# Substitutions in a minibinder against pyridoxamine 5'-phosphate oxidase

The target was pyridoxamine 5'-phosphate oxidase from Nocardioidaceae.

Target sequence: MVLNDIECWELLQSRPVGRIAWFGLQGVSVIPVNFEVADNAIVLRTTPYSMMARDSADRQVAFEVDLIDDEHHSGWSVLARGRCTRLHRSPDTPGPWVTGPRILGMRIEVQSISGRRILQPDKD

Starting binder sequence: DSLKELLDWLEENSPSARGTVIVLKIMLDMQENGEPGVSDEEREENKRSFVHTLEDEGIIPKN

The two are predicted to dock like this:
């Protein structure tokens, strides 16, 4: 069953971890990341990881979140595509000013979002 | 084409790998539709990296 955009964004907000994929210097990379949703964008809460931050910045990326219930053949998956940009540490965040912005976030400006509900309901 | 067939099979037959497989299928589709302007050599290198990713995550056995 195909999900509409509103459903997709609601499901993204229900999970704390997703997968980001991009084409890096060594080919495709896929890693799990913590994330949240803000302003119709996906914000990655990640430790500084120079390869991901360098290679995915200002590029198209794919992002996927799912939940699969094996017992009931049910679940969903949401797939987003968009441009990924760096976020520096917010100026209003109290932190160690001596070390500088060692913690990088990433923001995916979502250009398309789609999703599917995987249902094998006994009644439907 | 054989990579697409493998990913299709894995999507149906490996539930634990489904999320990784789905995202790899979209990346393969993006490459084959000419975005982001990938050369034939880059395309083949990327295909090998798809297999490497599946091996590294334990989705398929290493050779």
């Amino acid at each position: 069953m195909v999900l509409n955009d509103i459903e997709c964004w609601e499901l993204l907000q229900s999970r704390p971890v997703g997968r980001i994929a991009w084409f890096g210097l060594q080919g495709v990379s896929v890693i799990p990341v913590n994330f949240e949703v803000a302003d119709n964008a996906i914000v990655l809460r990640t430790t500084p990881y120079s390869m991901m931050a360098r290679d995915s910045a200002d590029r198209q990326v794919a992002f996927e979140v799912d939940l699969i219930d094996d017992e009931h053949h049910s679940g969903w998956s949401v797939l987003a595509r968009g441009r990924c940009t760096r976020l520096h540490r917010s100026p209003d965040t109290p932190g160690p000013w001596v070390t500088g912005p060692r913690i990088l976030g990433m923001r995916i400006e979502v250009q398309s979002i789609s999703g599917r509900r995987i249902l094998q309901p006994d009644k439907d | 084409d054989s990579l697409k067939e493998l990913l299709d099979w894995l999507e149906e037959n490996s539930p634990s790998a489904r999320g990784t497989v789905i995202v790899l299928k979209i990346m393969l589709d993006m490459q084959e539709n000419g975005e982001p302007g990938v050369s034939d050599e880059e395309r083949e290198e990327n295909k090998r990296s798809f297999v490497h990713t599946l091996e590294d995550e334990g989705i398929i056995p290493k050779n």

All structures and binding effects described here were predicted by computation, not measured.

## I26->E + H52->R

In the starting binder, the first reference, I26 on helix 2 lay against target A62 and L79, while H52 on helix 3 had no steady partner. By the model's reckoning, this mutant was a far stronger binder, and it became the reference.

E26 kept both contacts and formed a salt bridge with target R81, as did binder D29, although binder T20 lost its hydrogen bond to target R19. R52 only grazed target Q26. Charge pairing with R81 seemed the likeliest cause, but neither substitution was tried alone.

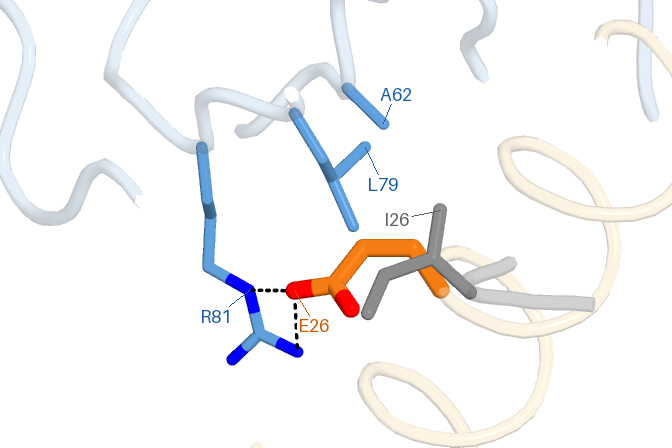
I26->E beside target A62, L79 and R81, with the old side chain gray, the new one orange and target residues blue. Dashes in these pictures mark polar contacts in a single prediction; some don't hold up in repeat predictions, and the text doesn't count them.

## V23->R + M27->W

On helix 2, V23 contacted target R19, A21, V30 and E64, and M27 covered target A21, W22, F23 and V28. With these substitutions, the binder ended up with far worse predicted binding.

The mutant could not be placed reliably on the target. One or both bulky side chains probably failed to fit against the largely nonpolar strands.

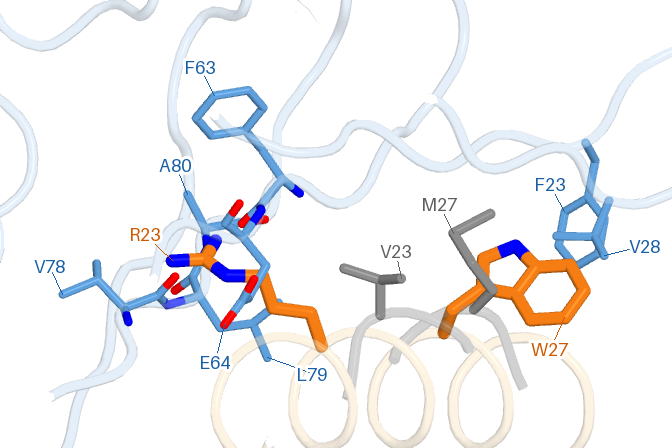
V23->R + M27->W laid onto the earlier design's pose, near target F23, V28, E64 and L79.

## Q31->W + N46->H

Q31 on helix 2 and N46 on helix 3 both leaned on target F23. The mutant's predicted affinity decreased sharply.

Both new rings still reached F23, and elsewhere only the contact between binder V23 and target R19 disappeared. The contacts did not explain so large a drop.

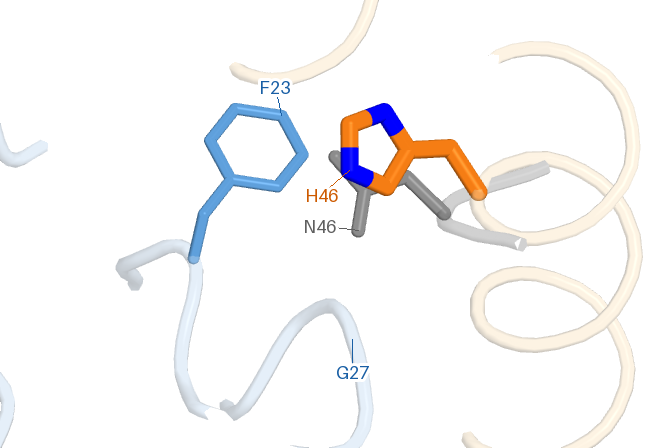
N46->H with target F23 and G27.

## F50->I + T53->F

On helix 3, F50 rested on target F23 and V28, while T53 only skimmed target V28 and V30. The model judged this mutant a stronger binder than the reference, and both substitutions were carried forward.

I50 kept the same partners, and F53 now sat firmly on both valines, though binder V23 lost target R19 and binder M27 lost target V28. Fuller coverage of the valines plausibly helped, with the smaller I50 perhaps making room for the ring.

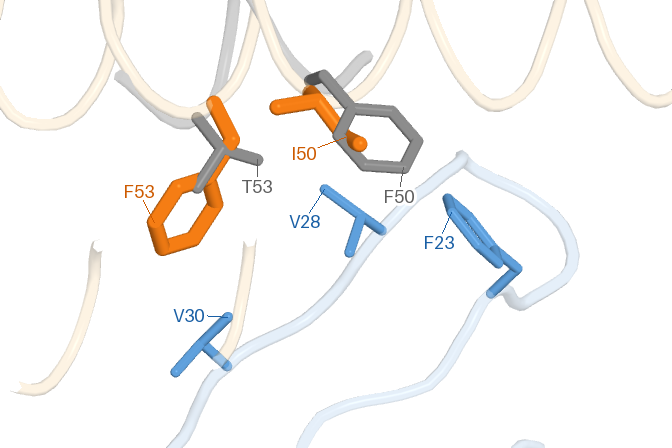
F50->I + T53->F with target F23, V28 and V30.

## S49->W

S49 on helix 3 touched target G27 and hydrogen-bonded to the backbone of target V28. As for tryptophan here, the binder ended up binding worse in the prediction.

W49 spread over target Q26, G27 and V28, but the hydrogen bond was gone, as was binder L24's contact with V28. The added surface apparently did not repay those losses.

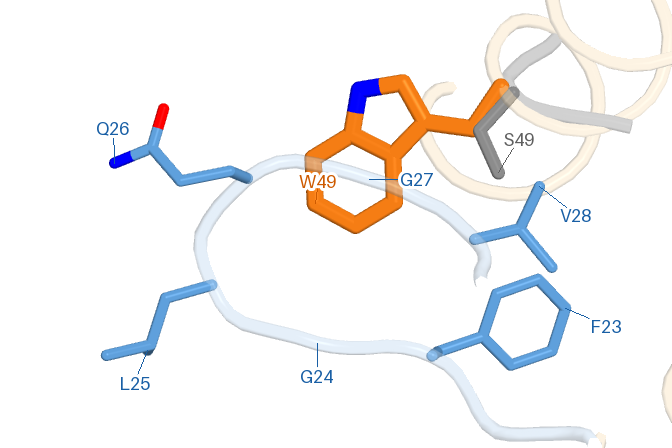
S49->W beside the target stretch from F23 to V28.

## G19->E + V23->M

On helix 2, G19 lay just within reach of target R19, E64 and D66, and V23 nestled among target A21, V30, A62 and E64. Computed affinity was roughly maintained, and the reference stayed unchanged.

M23 extended to target R19, I20 and F63, while E19 pressed against the target's acidic E64 and D66. Binder L24 lost target V28 and V30. That loss and repulsion from D66 may have cancelled the extra packing.

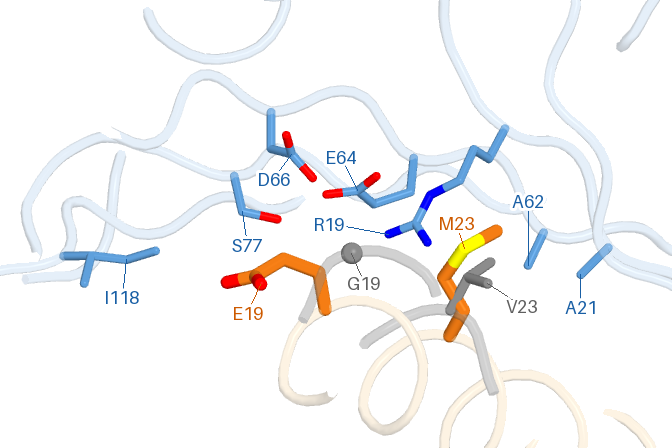
G19->E + V23->M among target R19, A21, A62, E64 and D66.

## V23->A + M27->F

This mutant shortened V23, which met target A21, V30, A62 and E64, and put a ring in place of M27, which met target A21, W22, F23 and A62. By the model's estimate, it was a far weaker binder than the reference.

No trustworthy bound arrangement emerged. A rigid ring may have fitted poorly where flexible methionine had lain, although this pair alone could not assign the blame.

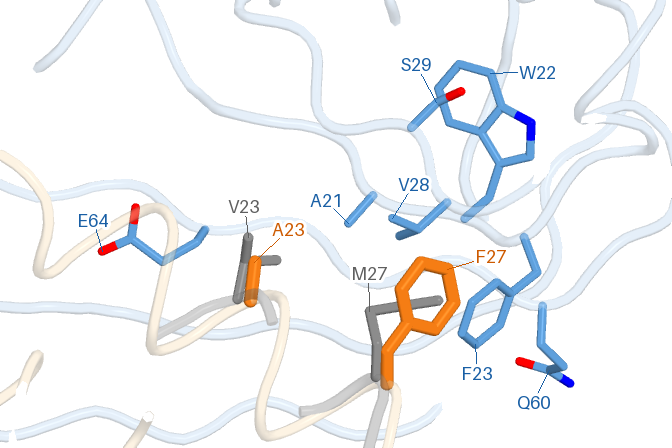
V23->A + M27->F with target A21, W22, F23, V28 and E64.

## G19->Q + N46->F

Binder G19 made glancing contact with target R19, E64 and D66, and binder N46 adjoined target F23. With both replaced, modelled binding ended up much worse.

Q19 met target R19 and D66, and F46 met target F23 and V28. Meanwhile binder I50 lost F23, L24 lost V28, and D29 lost its salt bridge to target R81. The new side chains seemed to gain contacts at the expense of established ones.

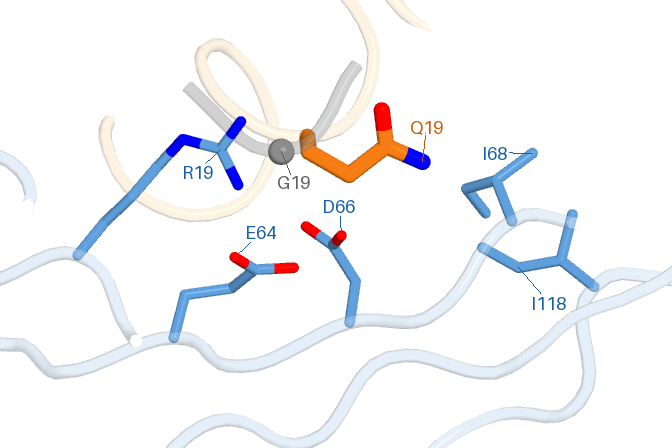
G19->Q with target R19, E64, D66, I68 and I118.

## N46->R

Here N46, the helix 3 neighbor of target F23, was changed alone. Predicted affinity held about level, and the substitution was not kept.

R46 still lay against F23, despite approaching the like charge of target R59. Its flexible stem presumably preserved the contact, which suggested that size alone was no obstacle here.

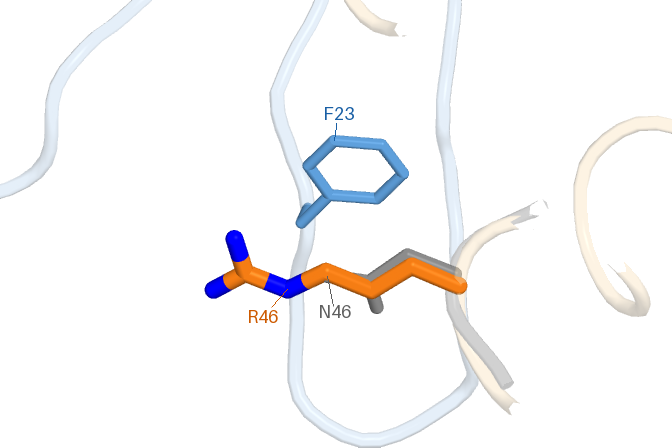
N46->R beside target F23.

## L24->E

L24 on helix 2 sat against target V28 and V30. The model rated the glutamate mutant a far weaker binder than the reference.

Its position on the target was too uncertain to read contacts from. Burying a carboxylate against valines would strip away its water without supplying a polar partner, a likely reason for the loss.

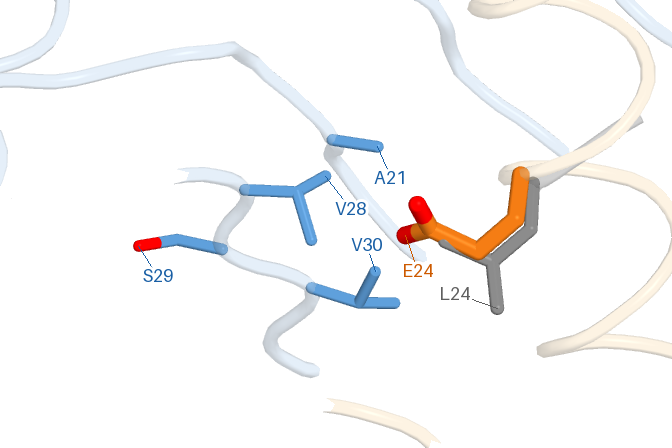
L24->E laid onto the earlier design's pose, near target A21, V28, S29 and V30.

## L24->Y

The same leucine over target V28 and V30 was next replaced by tyrosine. This binder ended up binding far worse in the calculation.

Y24 still reached both valines, but binder V23 lost target A21 and A62, and binder F53 lost target V30. The larger ring probably lifted its neighbors off the strands, implying that shape mattered here as well as nonpolar character.

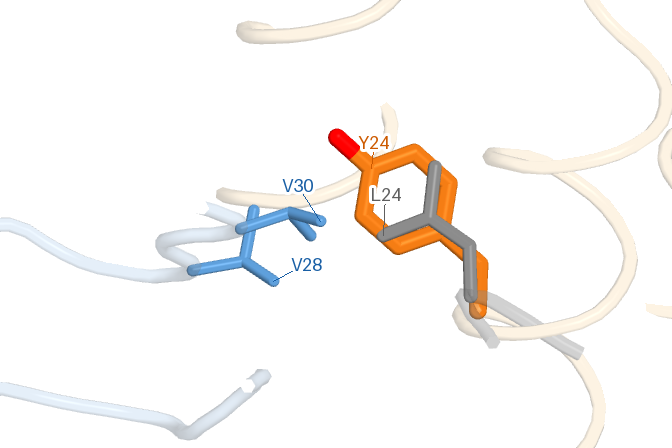
L24->Y with target V28 and V30.

## V23->A + E35->V

Binder V23 contacted target A21, V30, A62 and E64, while E35, in the loop between helices 2 and 3, touched target Q60. The mutant's expected affinity was essentially maintained, and the reference stood.

A23 only brushed the old partners, and V35 had no steady contact. Since alanine was tolerated here, M27->F became the likelier cause of the earlier loss with V23->A + M27->F.

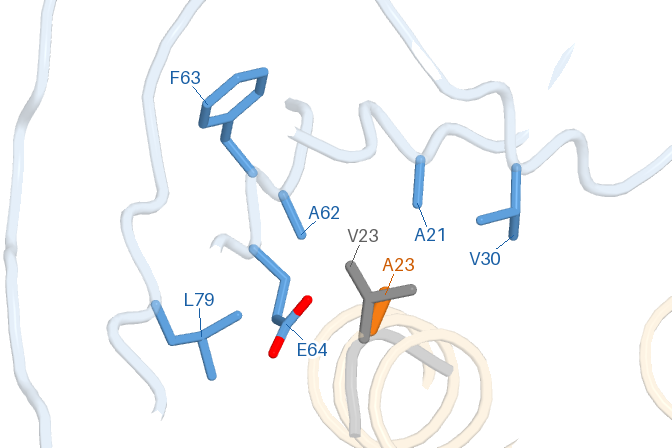
V23->A among target A21, V30, A62 and E64.

## P36->F

P36, in the same binder loop, made no lasting contact with the target. By the model's reckoning, the phenylalanine mutant was a stronger binder, and it became the reference.

F36 settled against target F23 and Q60, while binder M30 gave up Q60. Binder E35 gained a salt bridge to target R81, and binder E26 added packing against that arginine. The ring probably extended the nonpolar interface, and removing proline may also have let the loop adjust.

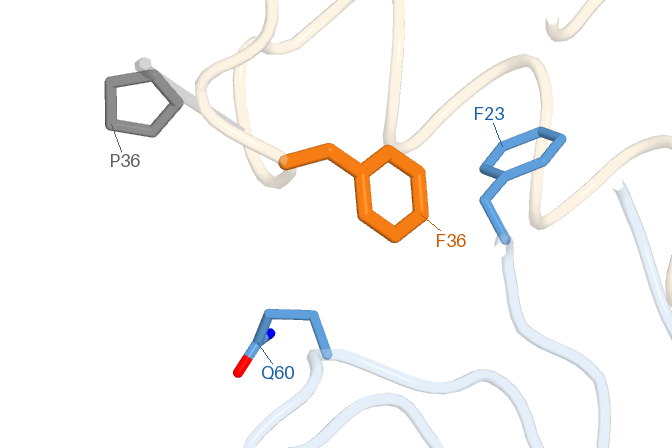
P36->F with target F23 and Q60, the old binder laid onto the new pose.

## P15->S + E35->D

P15 on helix 2 grazed target D70, and loop residue E35 both lay along target R81 and paired with its charge. With these substitutions, the binder was predicted to bind about as well as before, and neither was retained.

S15 remained marginal, and D35 kept the salt bridge without the packing. Side-chain length therefore seemed to matter little at binder position 35.

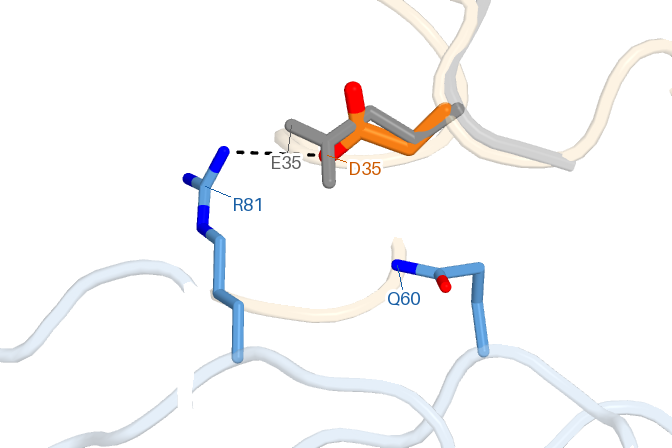
E35->D with target Q60 and R81.

## M30->W + N33->K

Toward the end of helix 2, M30 lay on target A62 and R81, and N33 just reached R81. The mutant's computed affinity fell steeply.

W30 added target Q60 and V61, but binder E26 lost target A62, and K33 found no steady partner. The indole may have crowded E26, or lysine may have disturbed the binder's acidic cluster around R81; the pair did not separate these possibilities.

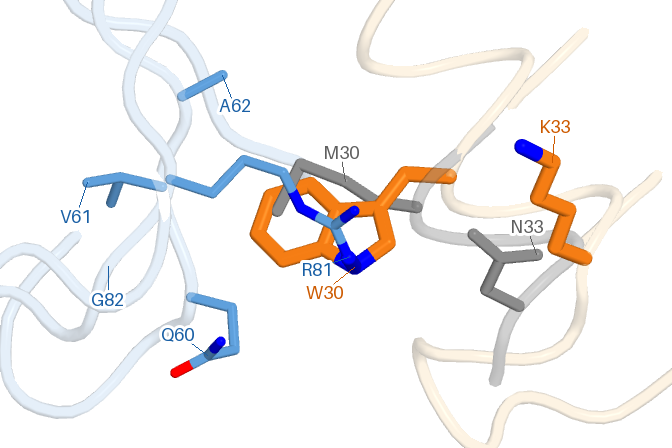
M30->W + N33->K with target Q60, V61, A62 and R81.

## V23->Y + F53->M

Binder V23 faced target A21, V30, A62 and E64, and binder F53 covered target V28 and V30. In the model, this mutant was a much weaker binder than the reference.

M53 kept both valines, but Y23 traded A21 and A62 for target R19. Along helix 2, T20 lost the hydrogen bond to R19 that it made in the reference, I22 lost target L79, and L24 lost target V30. This pattern suggested that tyrosine wedged the helix away, though losing the F53 ring could have contributed.

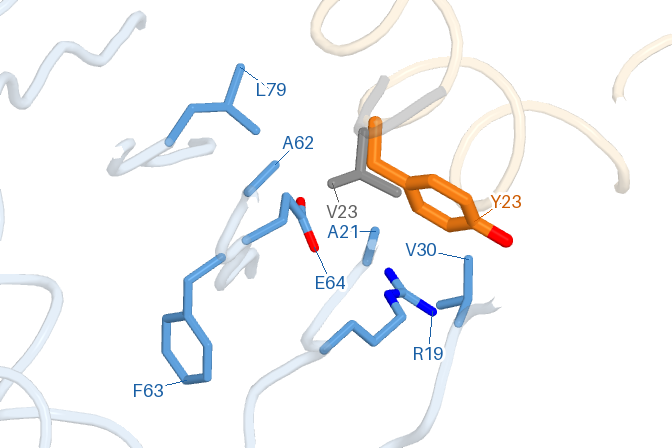
V23->Y among target R19, A21, V30, A62, E64 and L79.

## I50->T + F53->R

On helix 3, I50 engaged target F23 and V28, next to F53 on target V28 and V30. As for this pair, predicted binding ended up far worse.

T50 hardly reached its partners. R53 hydrogen-bonded to the V28 backbone but left V30, and binder T20 and D29 lost their polar links to target R19 and R81, respectively. Polar side chains were probably poor cover for this hydrophobic patch.

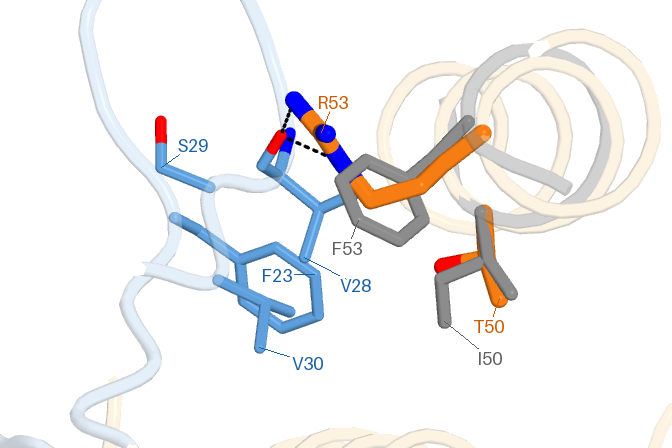
I50->T + F53->R with target F23, V28, S29 and V30.

## E45->R

E45 on helix 3 had no steady partner on the target. Modelled affinity was about the same after the charge reversal, and the reference was kept.

R45 made no lasting contact either, which probably explained the indifference.

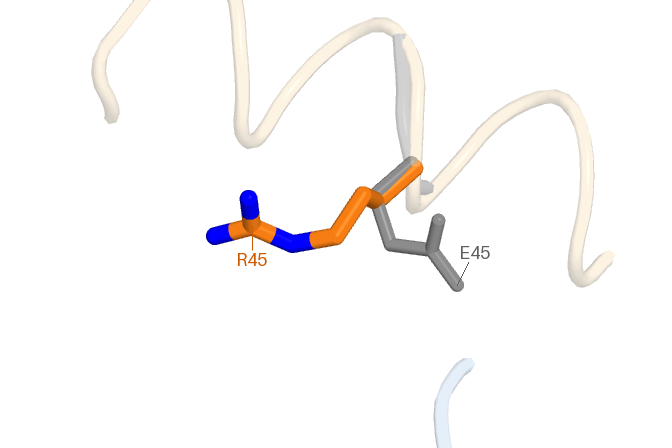
E45->R, with no target residue close enough to be drawn.

## The best design and what the predictions favored

The best design combined I26->E + P36->F + F50->I + H52->R + T53->F and was predicted, with a confidently modelled interface, to bind far better than the start.

Final binder sequence: DSLKELLDWLEENSPSARGTVIVLKEMLDMQENGEFGVSDEEREENKRSIVRFLEDEGIIPKN

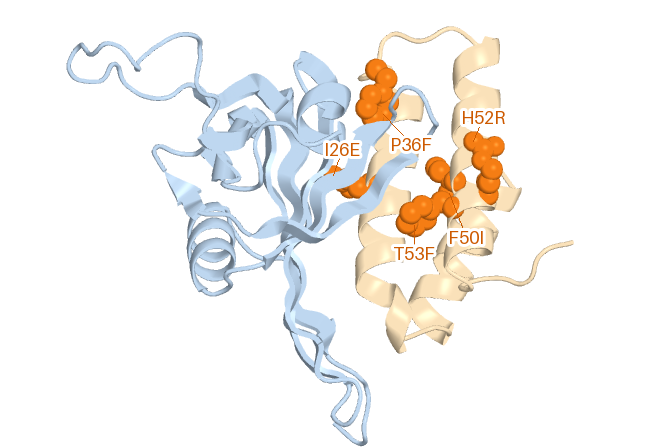
The final complex, with the target pale blue, the binder pale orange and side chains that differ from the start as orange spheres.

The predictions favored closely fitted nonpolar side chains over the target strands bearing A21, F23, V28, V30 and A62. On binder helix 2, that meant leucine at 24, methionine at 27 and 30, and valine at 23, where alanine and methionine were tolerated in paired substitutions. I50 with F53 on helix 3, and F36 in the loop, extended that cover.

Around this core, the favored binder offered acidic side chains at 26, 29 and 35 to target R81. It also paired R18 with target D70, and kept the small hydrogen-bonding T20 and S49 for target R19 and the V28 backbone.

The predictions argued against glutamate or tyrosine at binder position 24 and tryptophan at 49. Less certainly, because the substitutions came in pairs, they disfavored arginine or tyrosine at 23, aromatic rings at 27, 30, 31 and 46, and polar residues at 50 and 53. Added bulk was best placed where the binder had scarcely reached a nonpolar surface, as at 36 and 53, and best avoided where it displaced existing contacts.